Mutations at the interface of a nanobody with Csm2

The starting design was a 115-residue nanobody (VHH) modeled against a largely helical surface of the bacterial CRISPR system Cms protein Csm2.

Target sequence: MSEKITSIQFWADREKRIPDPTIFWTKAEKLSEILASQGKANQRTQIRKFYDEVLRLDQDAKRLPDNQWPHILARLNLLIPKAVYAQGRDNLVSPDFVDFIKASVNQVQTKEDLAVFATLFEAFMGFYRRDKK

Starting nanobody sequence: EVQLVESGGGLVQAGESLRLSCAASGSISSFRSPGWYRQPPGKQREGVAAIVLGDVPVYAESVKGRFAISKANAKNTVYLQMNSLRPEDTAVYYCKVYYRSGMYWGQGTQVTVSS

The two are predicted to dock like this:
Amino acid sequence: MSEKITSIQFWADREKRIPDPTIFWTKAEKLSEILASQGKANQRTQIRKFYDEVLRLDQDAKRLPDNQWPHILARLNLLIPKAVYAQGRDNLVSPDFVDFIKASVNQVQTKEDLAVFATLFEAFMGFYRRDKK
Amino acid sequence: EVQLVESGGGLVQAGESLRLSCAASGSISSFRSPGWYRQPPGKQREGVAAIVLGDVPVYAESVKGRFAISKANAKNTVYLQMNSLRPEDTAVYYCKVYYRSGMYWGQGTQVTVSS
Repeated sequence: MSEKITSIQFWADREKRIPDPTIFWTKAEKLSEILASQGKANQRTQIRKFYDEVLRLDQDAKRLPDNQWPHILARLNLLIPKAVYAQGRDNLVSPDFVDFIKASVNQVQTKEDLAVFATLFEAFMGFYRRDKK
Repeated sequence: EVQLVESGGGLVQAGESLRLSCAASGSISSFRSPGWYRQPPGKQREGVAAIVLGDVPVYAESVKGRFAISKANAKNTVYLQMNSLRPEDTAVYYCKVYYRSGMYWGQGTQVTVSS
């Protein structure tokens, strides 16, 4: 397995605010292919719940005063146990999805990191097959 | 509600330039990650350029240095300036935006680059 594509890095150059552009096309598409191939796990409706929350948190980070950031970050970190719970309950999401959530959430320290994560997730959802089983 | 209309496609010779426009209509108040994709003949649709994080342009490696994406928020319009065109740039070009958790595509505009 030459591609450990769950190891997605947000920034090509963080200090210059240059995201890795491949995460929005090549890596998002590959992630979509992997997750869609994993049997009945990762139904679009299950994945959508996580995407909608990430989008909401990104919108809140842009609208709310800076002193709300720790609350937004806390809500984002709760996605990790939510993904683990969904995996443990009838395998609603796969271990690779849980790894994607963990790796992504662990890269978020600032509002700019969250914006990249939301954009990556949008790109992934754009490639993701619906009506799978 | 989001409607996207691409324009500016056509037939050009290699080395020439084109400028594509994508006008949004309806009640859109802001684009999220507006961008351009293309589908070459017989191939899958591929990303070309996008504006992410509100103001950061990103490009596919195959077009970096030749294409420039920009937007005019007051006009709800996204542009793609395509310079030094090559036959391999021949494709239907699509505009895409995200709005309120939805993804919206235009109908596409044909760009044909002859050698």

Residues are numbered sequentially along each chain, not by an antibody scheme. All structures and effects on binding were computed, and none was tested experimentally.

In CDR1, R32 formed a salt bridge and S33 a hydrogen bond with target E122, although R32 also lay near the like charge of target K62. CDR2 made nonpolar contacts: V52 with the target's F24 and T119, L53 with its A115 and V116, V56 with its P19, and V58 with its P19, P21, F24 and W25. Framework Y37 also rested on target W25. In CDR3, Y98 lay against target E122 and hydrogen-bonded to its backbone, the S101 backbone bonded to target R48, and M103 covered target G126. This design was the first reference, meaning the best design so far, on which each round was built and against which it was compared.

1. The CDR2 mutation L53G ranked far lower than the reference. Leucine had packed against A115 and V116 on a target helix, and with glycine the nanobody could not be placed with confidence. Removing the side chain probably cost a hydrophobic anchor, and may also have loosened the loop.

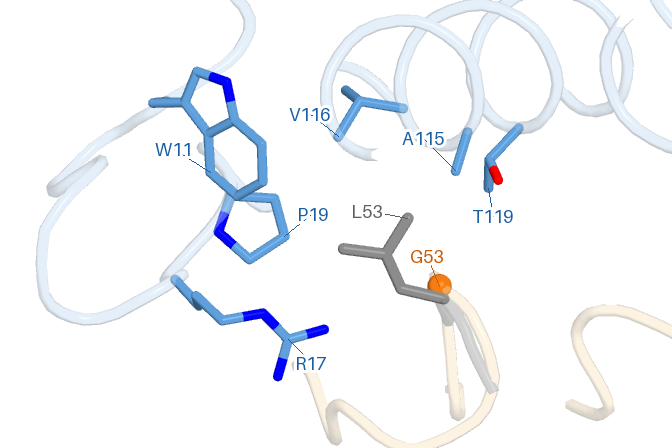
L53G, laid onto the earlier design's pose, near target W11, P19, A115 and V116, with the old side chain gray, the new residue orange and target residues blue. Here and below, any dashes link polar atoms that lie close in one sampled model; the text goes by what most predictions agree on, which may be fewer bonds.

2. V52Y in CDR2, combined with S101N in CDR3, underperformed in silico. Valine had sat against target F24 and T119, and the serine backbone had bonded to target R48, but the variant gave no reliable pose. Both replacements are larger, so crowding was plausible at either site.

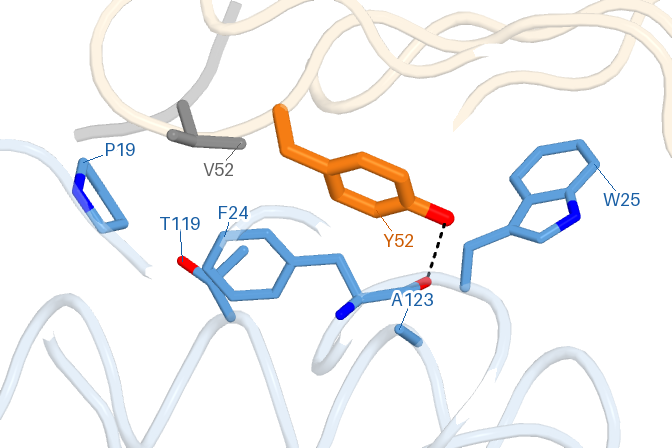
V52Y with target F24, W25 and T119.

3. S101G alone was predicted to bind more tightly. The backbone hydrogen bond to target R48 disappeared, and glycine only brushed the target's R44, R48, Y51 and M125, but nanobody M103 gained packing against target F127. Glycine allows backbone angles that other residues disfavor, which may have let CDR3 settle more closely. This variant became the reference.

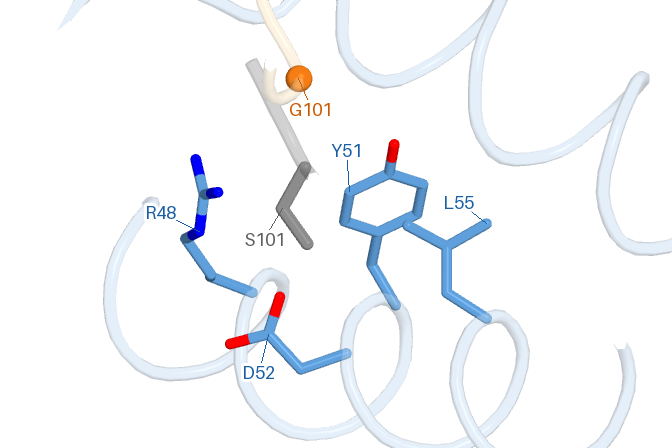
S101G with target R48, Y51, D52 and L55.

4. With L53T, predicted binding was much weaker. As with glycine, no dependable pose remained in place of the leucine's packing on target A115 and V116. Threonine is shorter and partly polar, and the two results together suggested that this patch needed the reach and nonpolar surface of leucine.

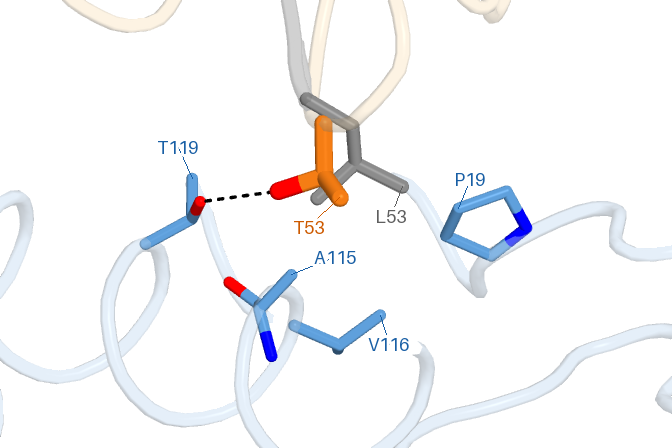
L53T with target P19, A115, V116 and T119.

5. The CDR3 mutation R100V ranked lower. Arginine had only grazed target R48, and valine made no consistent contact with the target. So small a change in contacts did not explain the result, though a β-branched residue may have altered the loop's shape.

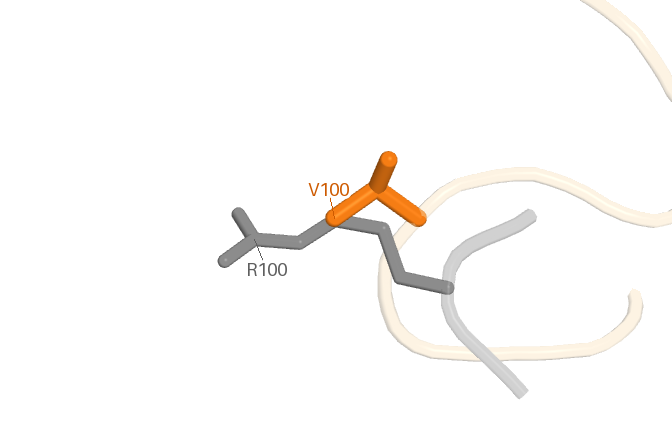
R100V, with no target residue close enough to be drawn.

6. M103D, also in CDR3, was predicted to weaken binding. Aspartate traded the methionine's packing on target G126 and F127 for a salt bridge with target R129. Elsewhere, nanobody A50 gained contact with target W25, V58 gained target F24 but lost P19, and Y98 lost target A123. An exposed ion pair competes with water, and it apparently did not repay the lost nonpolar contact.

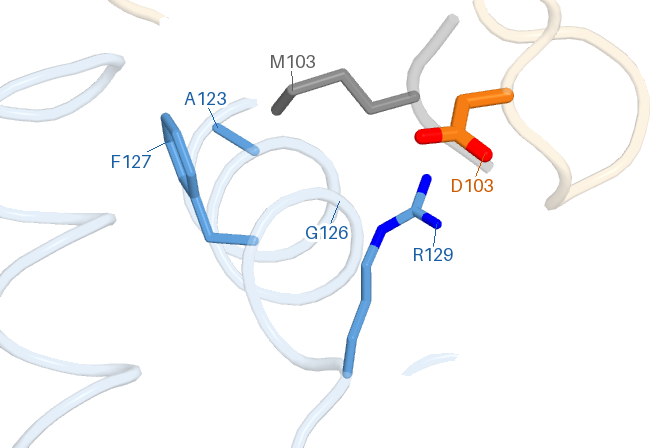
M103D with target A123, G126, F127 and R129.

7. Together, V58I in CDR2 and Y98L in CDR3 outperformed the reference in silico. Isoleucine kept the valine's contacts with target P19, P21 and W25 and also reached F24, while leucine packed on target E122 and A123 as tyrosine had. The backbones of nanobody R100 and G101 gained hydrogen bonds to target E122, although V52 lost target T119. Fuller coverage of the aromatic patch and a better seated CDR3 could each have contributed. Both mutations were carried into the new reference.

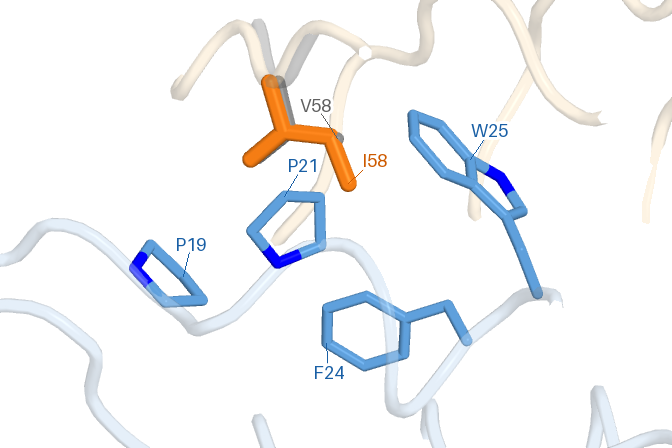
V58I with target P19, P21, F24 and W25.

8. The CDR1 pair R32N and S33P ranked much lower. Arginine had formed salt bridges with target D58 and E122 and lain along A118, T119 and E122, whereas asparagine offered only a hydrogen bond to T119. Proline lost the serine's marginal contact with that same threonine. Nanobody A50 and V52 gained some packing, but I58 lost target P19 and G101 its bond to target E122. Losing the positive charge between acidic residues was a likely cause, although proline may also have distorted the loop.

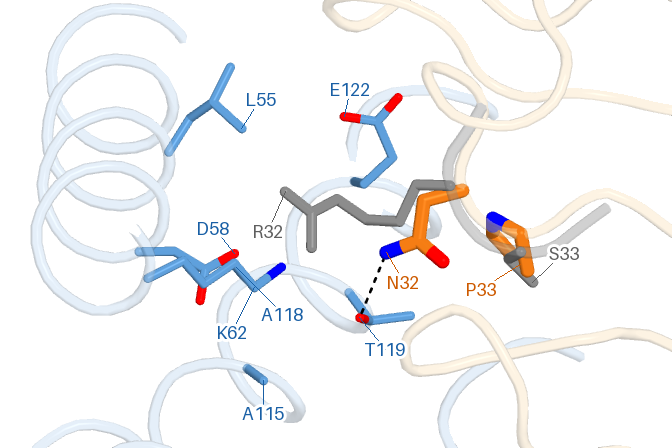
R32N and S33P with target D58, K62, A118, T119 and E122.

9. Y99L with M103G, both in CDR3, underperformed by a wide margin in silico. The backbone hydrogen bond from position 99 to target E122 was lost, and glycine barely reached target G126, where methionine had covered both G126 and F127. Nanobody V52 regained target T119, but this apparently could not offset a CDR3 weakened at both positions.

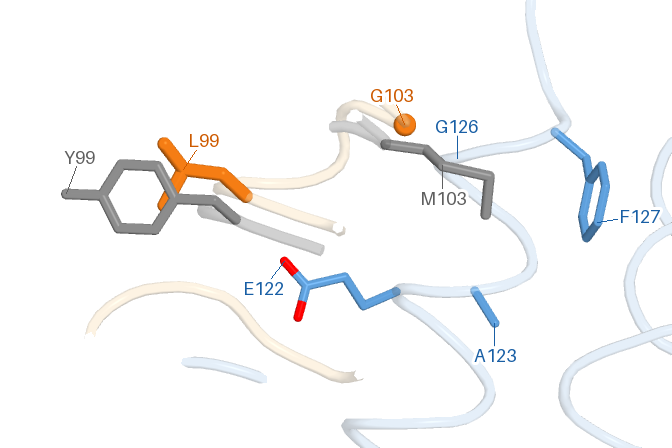
M103G and Y99L with target E122, A123, G126 and F127.

10. A variant carrying Y99K and M103D was predicted to bind far more weakly. Despite its charge, lysine scarcely met target E122, and the backbone bond from that position was absent. Aspartate again paired with target R129 at the expense of nonpolar packing. Nanobody R100 also lost its bond to target E122, L98 lost target A123 and I58 lost target P19, suggesting a disturbance beyond the mutated sites.

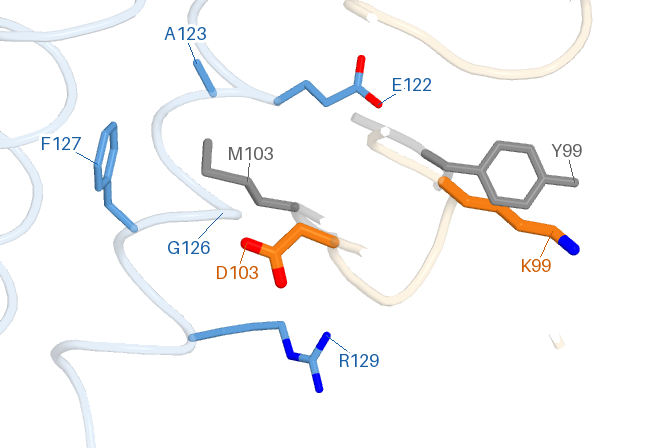
M103D and Y99K with target E122, G126, F127 and R129.

11. Combining V56T in CDR2 with R100G lowered the ranking. Threonine, like valine, only skimmed R17 and P19 in a target loop. At position 100, glycine kept the backbone hydrogen bond to target R48 but lost the one to E122. That loss pointed to R100G as the likelier cause, with arginine perhaps helping to hold the backbone in place.

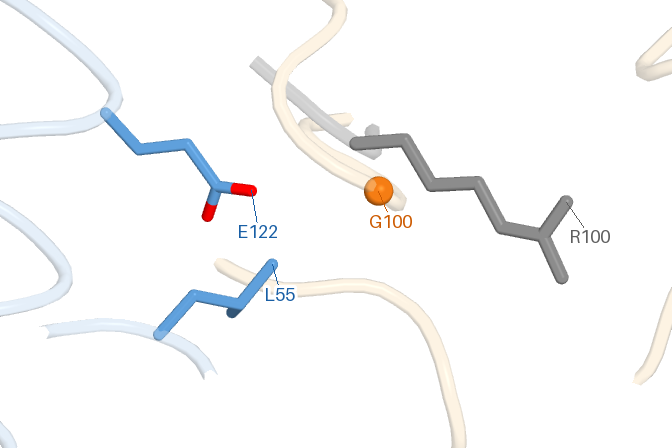
R100G with target L55 and E122.

12. V56A and G101Y together ranked far below the reference. Alanine gave up the valine's faint contact with target R17 and P19. Tyrosine kept the backbone bond to target R44, packed against the target's R48 and Y51 and hydrogen-bonded to its D52, but lost the backbone bond to its E122. The main-chain geometry allowed by glycine may have mattered more than these added contacts, although V56A could have shared the blame.

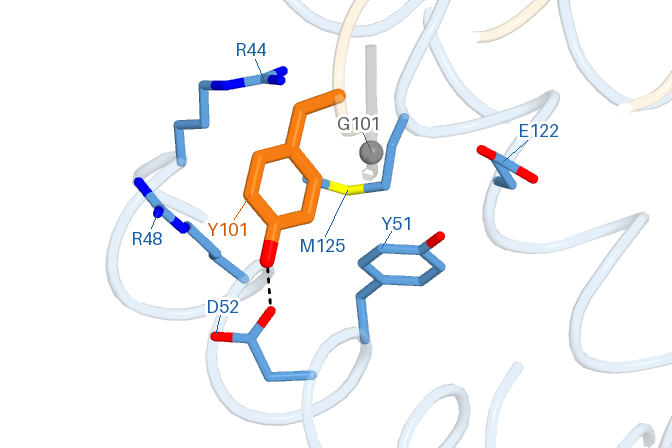
G101Y with target R44, R48, Y51, D52 and E122.

13. Pairing Y99K with M103G greatly weakened predicted binding. Position 99 again lost its backbone bond to target E122, and glycine replaced the methionine's packing with only glancing contact at target G126 and R129. The pattern resembled rounds 9 and 10, and the two mutations' effects likewise could not be separated.

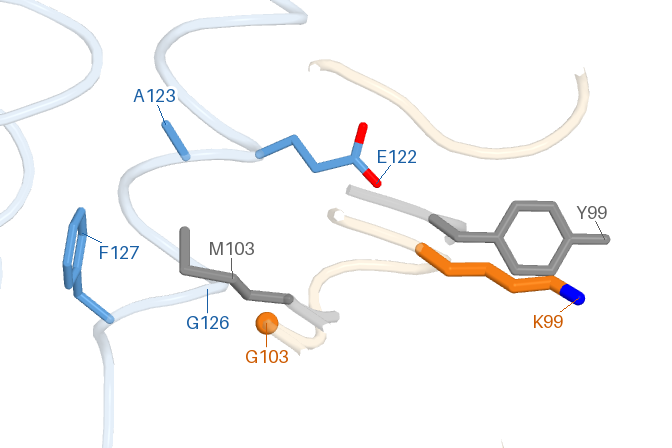
M103G and Y99K with target E122, A123, G126 and F127.

14. I58S with R100G underperformed severely in silico. Isoleucine had spanned target P19, P21, F24 and W25, whereas serine hardly reached P21 and W25. Glycine this time kept neither of the arginine's backbone bonds to target R48 and E122. Nanobody L53 gained contact with target P19, but a small polar residue at 58 probably left too much of the hydrophobic patch uncovered.

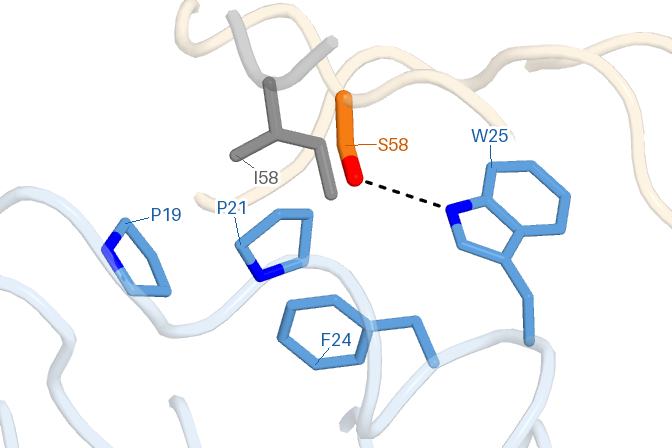
I58S with target P19, P21, F24 and W25.

15. Y59N in CDR2 and Y99H in CDR3 ranked about level with the reference, which was retained. Position 59 remained at the fringe of target P21 and W25. Histidine preserved the backbone bond to target E122 that the leucine and lysine variants had lacked, so an aromatic ring at 99 may have been enough to support the loop.

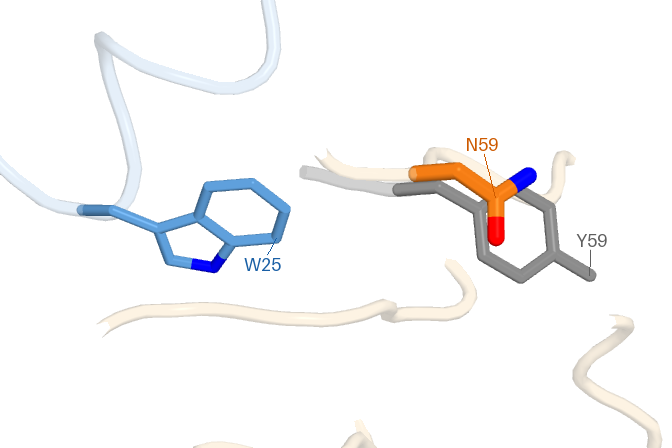
Y59N with target W25.

16. For I58Y with M103Q, the prediction was much weaker binding. Isoleucine had covered the target patch around F24 and W25, and methionine the target's G126 and F127, but the variant could not be positioned reliably. Tyrosine may have been too bulky for its site, glutamine too polar for its own, or both.

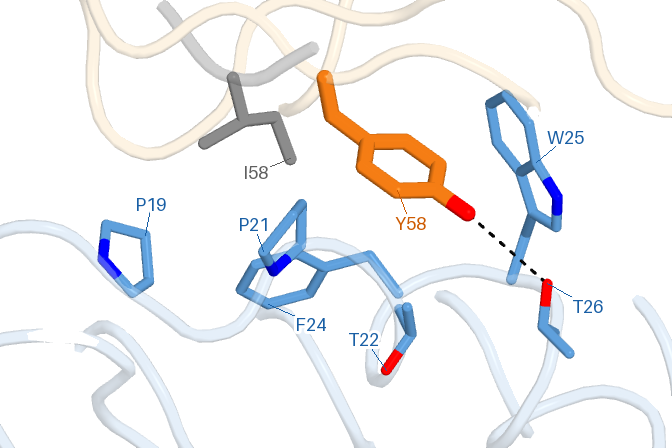
I58Y with target P19, P21, F24 and W25.

17. P34V in CDR1, combined with V56T, ranked higher and became the reference. Neither proline nor valine at 34 made steady contact with the target, and position 56 still only skimmed target R17 and P19. Nanobody V52 regained its packing on target T119. The contacts explained little, though replacing proline may have relaxed the CDR1 backbone. Since V56T had also appeared in a lower-ranked pair, P34V was a plausible but unproven source of the gain.

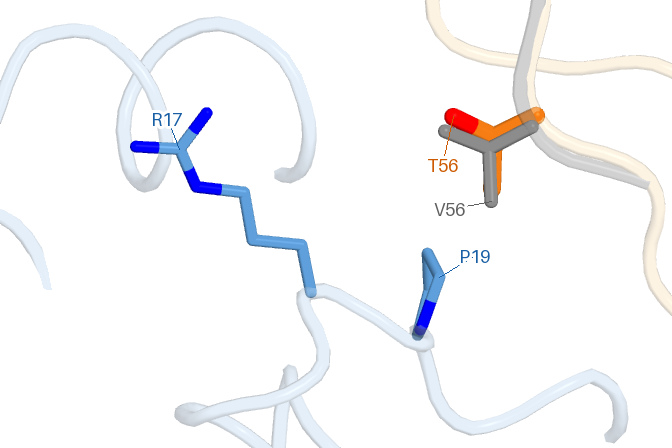
V56T with target R17 and P19.

The best design overall carried P34V, V56T, V58I, Y98L and S101G. It ranked far higher than the starting design, and its interface was predicted with confidence.

Final nanobody sequence: EVQLVESGGGLVQAGESLRLSCAASGSISSFRSVGWYRQPPGKQREGVAAIVLGDTPIYAESVKGRFAISKANAKNTVYLQMNSLRPEDTAVYYCKVLYRGGMYWGQGTQVTVSS

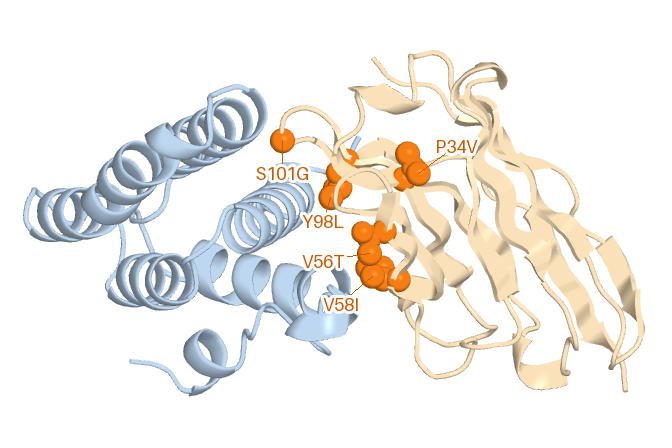
The final complex, with the target pale blue, the nanobody pale orange and the side chains that differ from the start as orange spheres.

On the hydrophobic part of this target, the predictions favored medium-sized aliphatic side chains. Nanobody L53 covered the target's W11, P19, A115 and V116, I58 its P19, P21, F24 and W25, and V52 its F24 and T119, with Y37 also against its W25. Around target E122, they favored a positive R32 that also reached target D58, and a CDR3 whose backbone at 99 to 101 bonded to that glutamate and to target R44 and R48. This arrangement was best served by an aromatic residue at 99, arginine at 100 and glycine at 101. It was flanked by nonpolar L98 on target E122 and A123, and M103 on target G126 and F127. Peripheral positions 56 and 59 appeared more tolerant.

The predictions argued against shortening L53, replacing R100, or exchanging the packing of M103 for a salt bridge. On the less direct evidence of paired mutations, they also disfavored tyrosine at 52 or 58, serine at 58, a large residue at 101, and loss of the charge at 32.